Mutating a minibinder against a Terrabacter nucleoside deaminase

The target was a nucleoside deaminase from Terrabacter, with this sequence: MTVKPSAGSDSDRDMLAVALDEARAGLAEGGIPIGGALFAADGTLLGRGRNRRVQEDDPSIHGETDAFRKAGRQRSYRGTTMVTTLSPCWYCSGLIRQFGISRLVIGESRTFTGGHDWLADDAGVEVVLLDDPDCVRMMTDFIAARPDLWNEDIGVD

The starting minibinder had this sequence: SEEDYEGLSPEERKEAKQRRQLVGLIADVIVMDLAELPGWKKKSEAEKLALLEAKVANMDDTYKLGKYSEAEFKEMRETFLEEARKELAKQ

Backbone model:
Amino acid sequence: MTVKPSAGSDSDRDMLAVALDEARAGLAEGGIPIGGALFAADGTLLGRGRNRRVQEDDPSIHGETDAFRKAGRQRSYRGTTMVTTLSPCWYCSGLIRQFGISRLVIGESRTFTGGHDWLADDAGVEVVLLDDPDCVRMMTDFIAARPDLWNEDIGVD
Amino acid sequence: SEEDYEGLSPEERKEAKQRRQLVGLIADVIVMDLAELPGWKKKSEAEKLALLEAKVANMDDTYKLGKYSEAEFKEMRETFLEEARKELAKQ
Repeated sequence: MTVKPSAGSDSDRDMLAVALDEARAGLAEGGIPIGGALFAADGTLLGRGRNRRVQEDDPSIHGETDAFRKAGRQRSYRGTTMVTTLSPCWYCSGLIRQFGISRLVIGESRTFTGGHDWLADDAGVEVVLLDDPDCVRMMTDFIAARPDLWNEDIGVD
Repeated sequence: SEEDYEGLSPEERKEAKQRRQLVGLIADVIVMDLAELPGWKKKSEAEKLALLEAKVANMDDTYKLGKYSEAEFKEMRETFLEEARKELAKQ
């Protein structure tokens, strides 16, 4: 089953704004503009982060993994929301599933589509795909300017 | 289509597919930008098409496409117009 775009809630868009701020900060640093954040069920921000392949010379640091580590150790991730500007890749999707993160809010999946359908279908994750024009525009402009850097991050030779 | 890639080396095929994907993304962005213009929903289809074509005329400056040959640029523009018209028709 393919998750379809929806308007989402005002809360979903507020969460996306945090991830988008992280993505913009990453772009300003010369990095790949992908941001993420983890929120508790009551809306408390637990951690926020961004892709740091360039900034930290570490291709394993994606927006989702950076947000997750910055949240610190949580006793449980049930009821939490991961928000990301771009559909999570395969191992970030695995992280979401492994720890039982309940909800996933995605800015866009036009520039890259990872594991969010699998999460919705097979893991019971509530997935909201916002198809946000700011996220699409930012990533498209980046790919146009830095295609080799983007190819490195998605494993395309 | 896969017929467009026949006779290409693996490296050439990869580059052609990536270029085609980028053209499609740029088309999406232009349509999204147009949809944000004041009064967009009330414009006629003819007015929307004219604005799209004007935006396309400036895309080389916007996306720094000058690194491509003239033949590559012509092909990209034709593909871009086709994809943008499809996306606009969904509105």

All structures and outcomes here were computed rather than measured, so every statement about binding is a prediction.

1. The first candidate carried Q18R, in the binder's first helix, and its predicted binding was stronger than that of the starting design. Q18 had hydrogen-bonded to the target's N151, whereas the longer arginine bonded to the backbone of D157 at the end of the target chain. Its reach and positive charge may have suited that acidic end. The binder's K90 also came near the target's R110, a pairing of like charges that was unlikely to have helped. This candidate became the template.

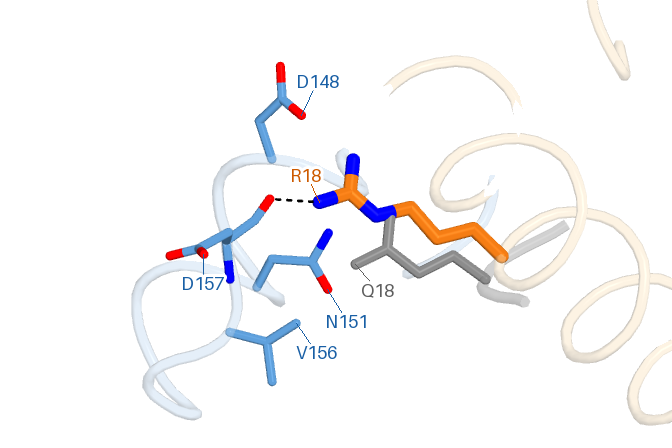
Q18R with target residues D148, N151, V156 and D157; in the close-ups the old side chain is gray, the new one orange and the target's residues blue. Throughout, dashed lines are the polar contacts of just the one model drawn; a bond that most other predictions lack is treated as absent in the text.

2. E87W, in the third helix, scored below the template. The glutamate had formed a salt bridge with R110, which sits in a target loop, and the bulky, neutral tryptophan found no lasting contact to replace it. The binder's K90 also left the vicinity of R110, but any relief from repulsion apparently did not make up for the missing bridge. The mutation was discarded.

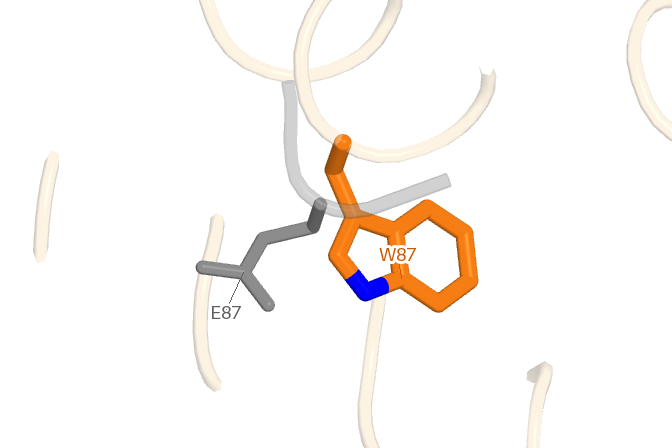
E87W, with the old binder laid onto the new pose and no target residue near enough to draw.

3. With D28I, in the first helix, predicted affinity fell. D28 had been another salt-bridge partner of the target's R110. Isoleucine still lay against that arginine but could not answer its charge, and the binder's M32 lost its own contact with R110. Nonpolar packing seemed a poor substitute for a carboxylate here, and D28 was retained.

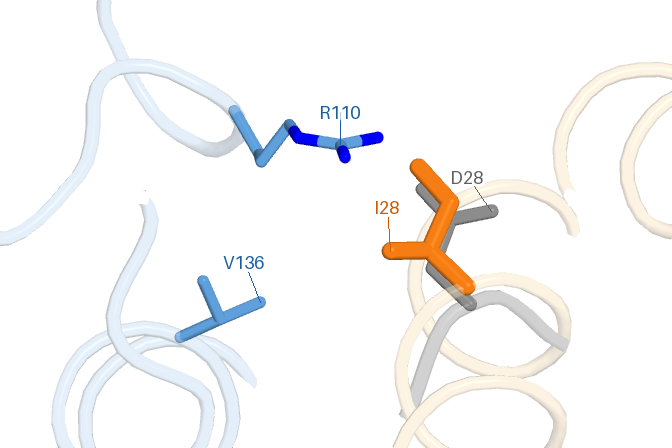
D28I beside the target's R110 and V136.

4. R18N made a poorer predicted binder than the template. The arginine's hydrogen bond to the backbone of the target's D157 disappeared, and asparagine only grazed N151. Although it carries the same amide group as the original glutamine, asparagine is a methylene shorter, and it probably lacked the reach to bond with either partner. The template kept R18.

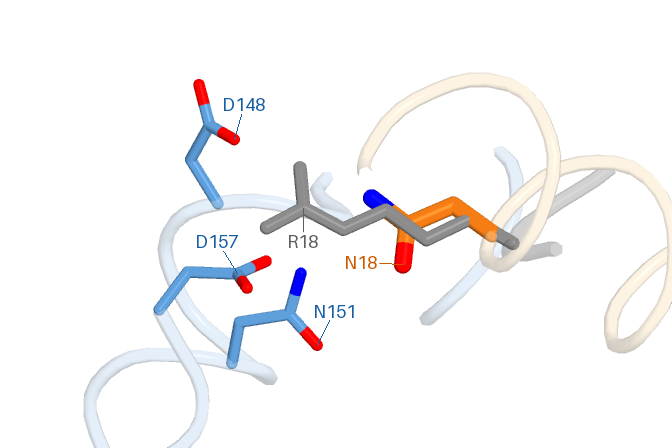
R18N with the target's D148, N151 and D157.

5. The mutation D33E, in the first helix, was predicted to boost binding. Both acids formed a salt bridge with R137 on a target helix, so the differences lay around them. The binder's M32 gained contact with the target's D131, and its Y63 gained a hydrogen bond to R137, while its V29 lost contact with T140. The longer glutamate may have preserved the bridge while letting its neighbors settle more favorably. This candidate, carrying R18 and E33, became the new template.

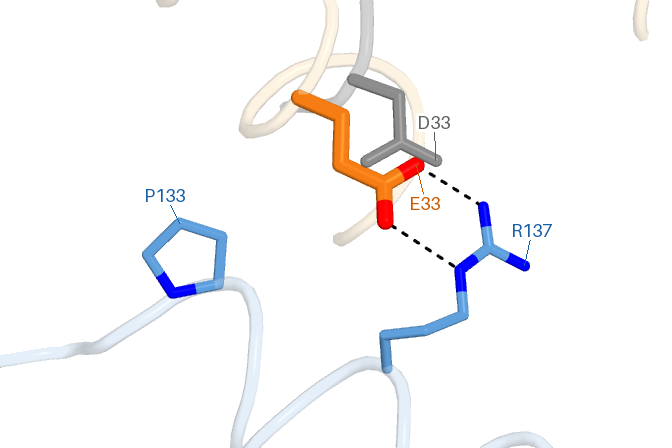
D33E alongside the target's P133 and R137.

6. T62I, in the second helix, left predicted binding about the same. Neither threonine nor isoleucine made a consistent contact with the target. Elsewhere, the binder's E36 came to rest against the target's P133, while Y63, next to the mutation, lost its hydrogen bonds to R137 and D141 and its packing against D141. The contacts did not explain why those losses cost so little. The template stayed as it was.

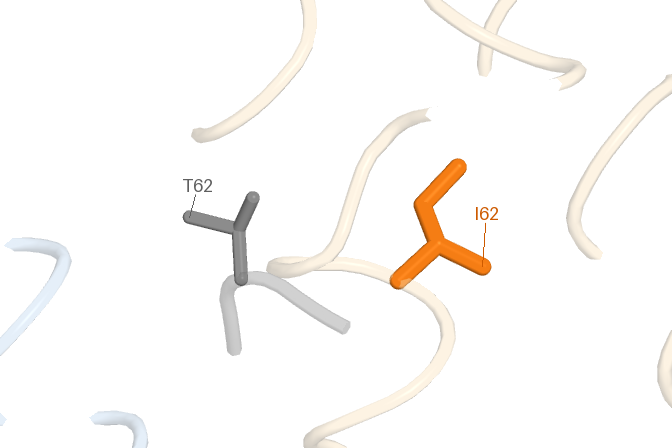
T62I, with the old binder superimposed on the new pose and no target residue within drawing distance.

7. The candidate with D28E scored level with the template. Glutamate kept the salt bridge to the target's R110, and although the binder's Y63 no longer lay against D141, the overall prediction hardly moved. Set beside the isoleucine result, this suggested that position 28 needed a negative charge and could accept either length of side chain. D28 remained in the template.

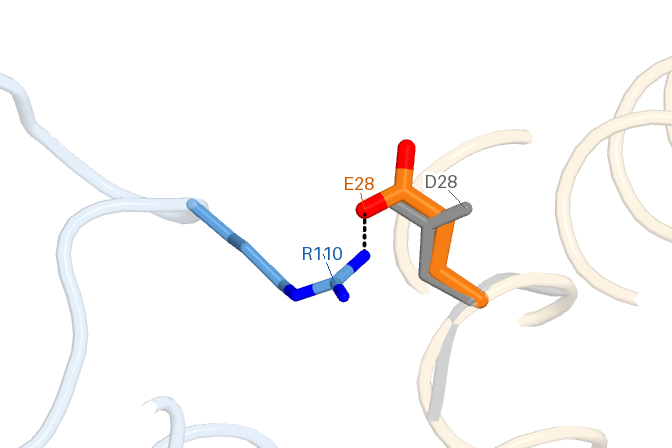
D28E and the target's R110.

8. Predicted affinity was essentially unchanged by E15K, in the first helix. The mutation reversed a charge, but neither the glutamate nor the lysine engaged the target in any sustained way, and the other contacts held. With no partner across the interface, the sign of the charge probably mattered little. The mutation was not carried forward.

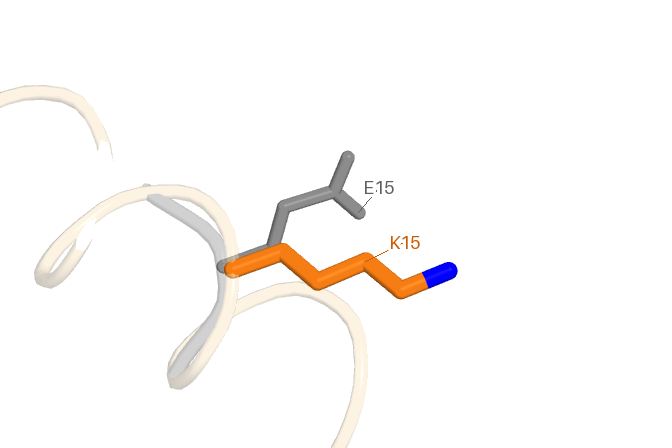
E15K, with no target residue close enough to be shown.

9. E87S was predicted to diminish binding. In place of the glutamate's salt bridge, the short, uncharged serine made only marginal contact with the target's R110. A small polar residue and a large aromatic one had now both fallen short at this position, which pointed to loss of the carboxylate as the shared cause, more than to any problem of bulk. E87 was kept.

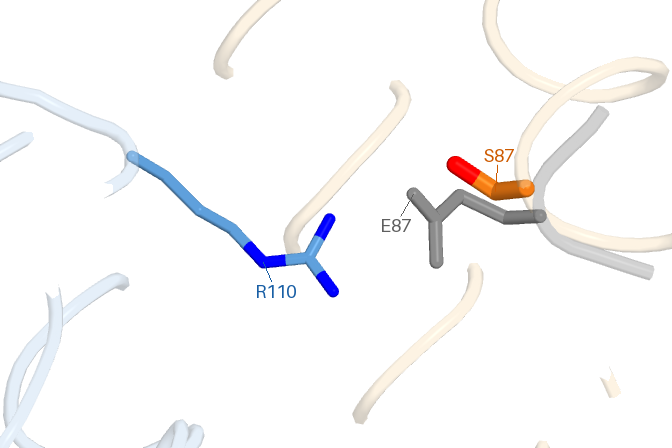
E87S next to the target's R110.

10. Predicted binding was weaker with L22W, in the first helix. Like leucine, tryptophan sat against A144 on a target helix, but the surrounding contacts shifted. The binder's R18 gained a salt bridge with the target's D148 and its I26 met T140, while Y63 lost its hydrogen bonds to R137 and D141 and its packing against D141. The large ring may have altered how the helices lay together. Because T62I had shed the same Y63 contacts without a clear penalty, their loss alone was not a sufficient explanation. Leucine stayed.

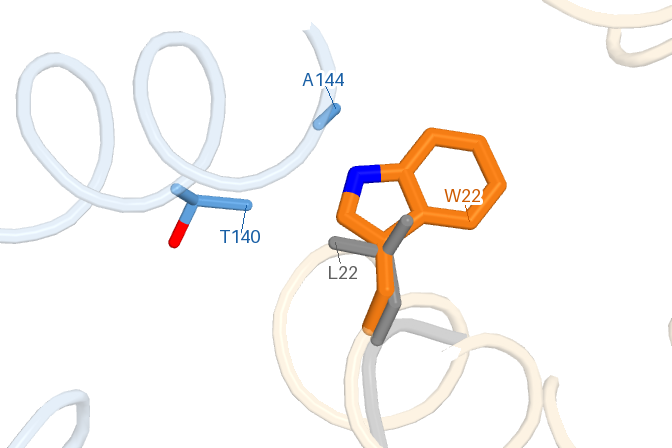
L22W with the target's T140 and A144.

11. Q21K, also in the first helix, neither raised nor lowered predicted affinity appreciably. The glutamine had no stable partner on the target, and the lysine found none. Although position 21 adjoined the interface residue L22, it seemed to contribute little itself, and the added positive charge brought no benefit. The template was unchanged.

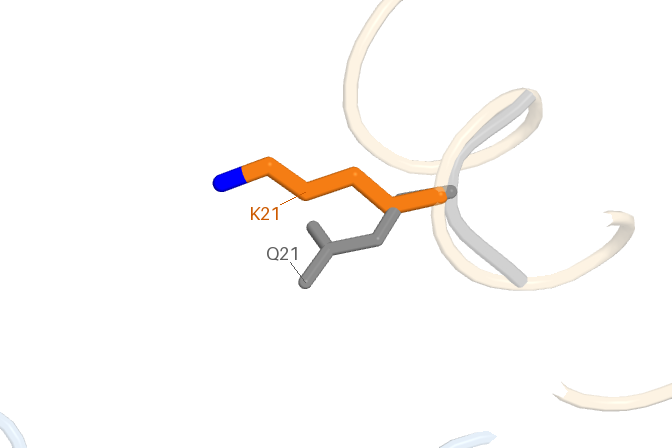
Q21K, with no target residue lying near enough to draw.

12. R18Q restored the starting residue, and the candidate scored about the same as the template. Glutamine gave up the hydrogen bond to the backbone of the target's D157 and recovered the one to N151. Arginine's earlier advantage therefore did not reappear with E33 present, for reasons the contacts did not reveal. The reading that fitted all the variants was that position 18 benefited from reaching a hydrogen-bond partner, as arginine and glutamine did and asparagine did not. R18 stayed in the template.

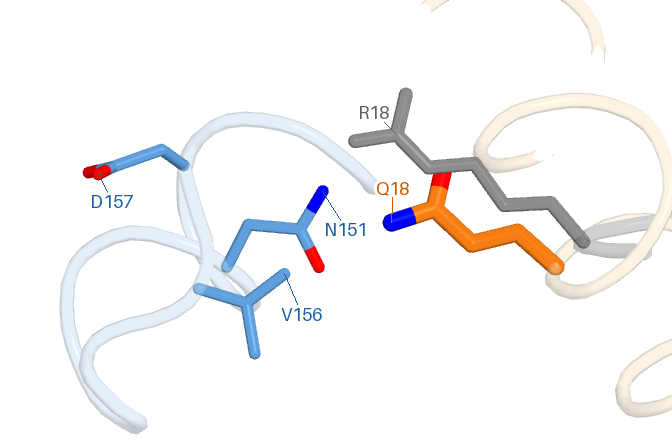
R18Q with the target's N151, V156 and D157.

13. E36N, in the first helix, made no clear difference to predicted binding. Glutamate and asparagine each just brushed the target's P133. A proline side chain offers neither a charge nor a hydrogen-bonding group, so there was probably little to lose by removing the acid at this edge of the interface. The mutation was not adopted.

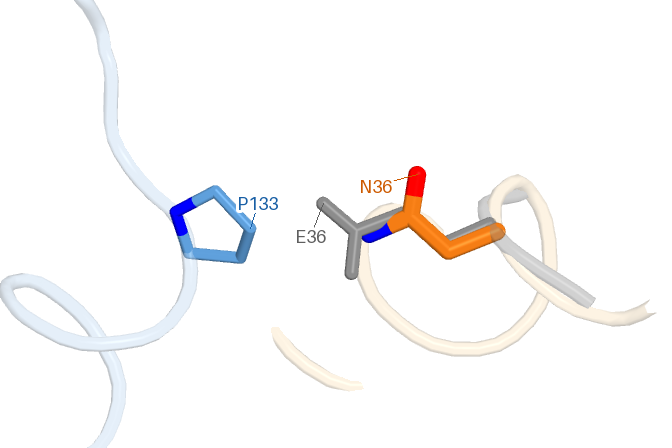
E36N near the target's P133.

14. Predicted affinity dropped with Y63I, in the second helix. The tyrosine had hydrogen-bonded to the target's R137 and D141 and rested against D141 and A144, whereas isoleucine kept no regular contact with the target. Shorter and without a hydroxyl, it presumably could neither span the gap nor satisfy the polar groups there. The mutation removed the ring and the hydroxyl together, so their contributions could not be separated. Y63 was retained.

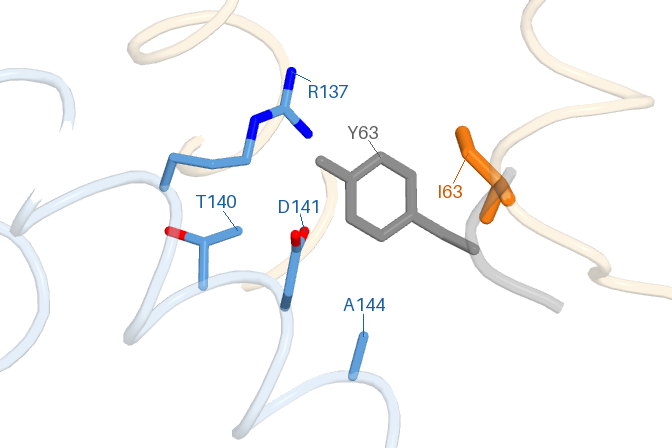
Y63I with the target's R137, T140, D141 and A144.

15. M32Q, in the first helix, produced a far poorer predicted binder. Methionine had nestled among the target's R110, D131, P133 and V136, where loop residues meet a helix. With glutamine, the binder could not be placed reliably on the target, so there were no new contacts to interpret. The two side chains are similar in length, which suggested that a polar amide was ill suited to the largely nonpolar surface of the proline and valine. The template kept M32.

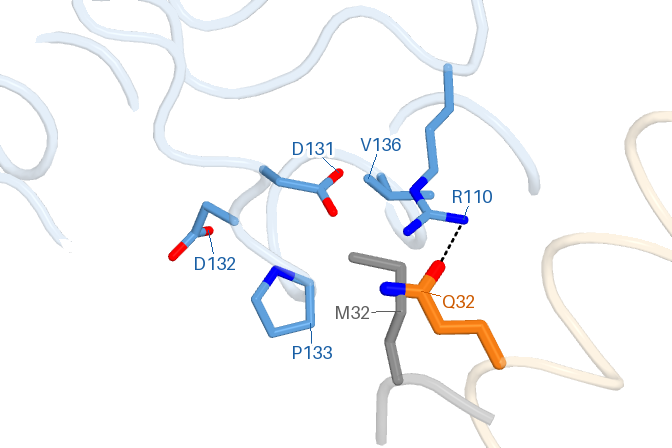
M32Q with the target's R110, D131, D132, P133 and V136.

The best design was the candidate from step 5, which combined Q18R and D33E. Its predicted binding was far stronger than that of the starting design, and its interface was modelled with confidence.

Its sequence was: SEEDYEGLSPEERKEAKRRRQLVGLIADVIVMELAELPGWKKKSEAEKLALLEAKVANMDDTYKLGKYSEAEFKEMRETFLEEARKELAKQ

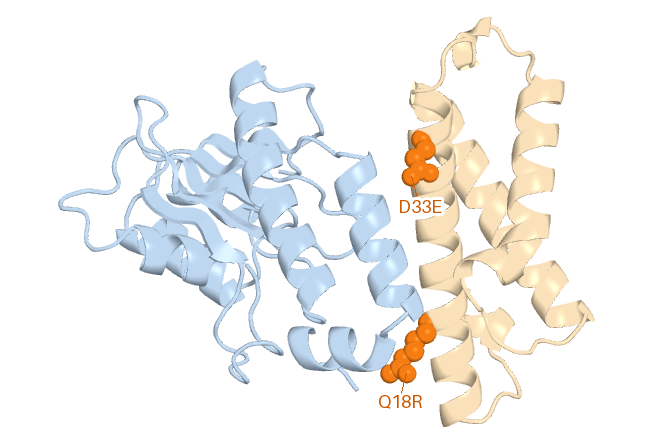
The whole final complex, with the target in pale blue, the binder in pale orange and the side chains that differ from the start as orange spheres.

For this target, the predictions favored a nonpolar stripe along the binder's first helix, flanked by acids facing the target's arginines. The binder's M32, against the target's P133 and V136, was the most sensitive position tested. L22 covered the target's A144, where leucine was preferred to tryptophan. L25 lay against the target's R110 and T111, and V29 against V136 and R137, although neither binder residue was mutated.

Around that stripe, the target's R110 called for carboxylates at binder positions 28 and 87, with either acid serving at 28. The target's R137 paired best with glutamate at 33, of the two acids compared. Tyrosine at 63 offered a ring and hydroxyl to the target's R137, D141 and A144, and position 18 favored a long hydrogen-bonding side chain, arginine or glutamine, able to reach D157 or N151.

The predictions argued against neutralizing the partners of R110, putting a polar amide at 32, adding bulk at 22, or shortening the side chains at 18 and 63 to asparagine and isoleucine. Binder positions 15, 21, 36 and 62, with little or no target contact, tolerated the mutations tried but gained nothing from them.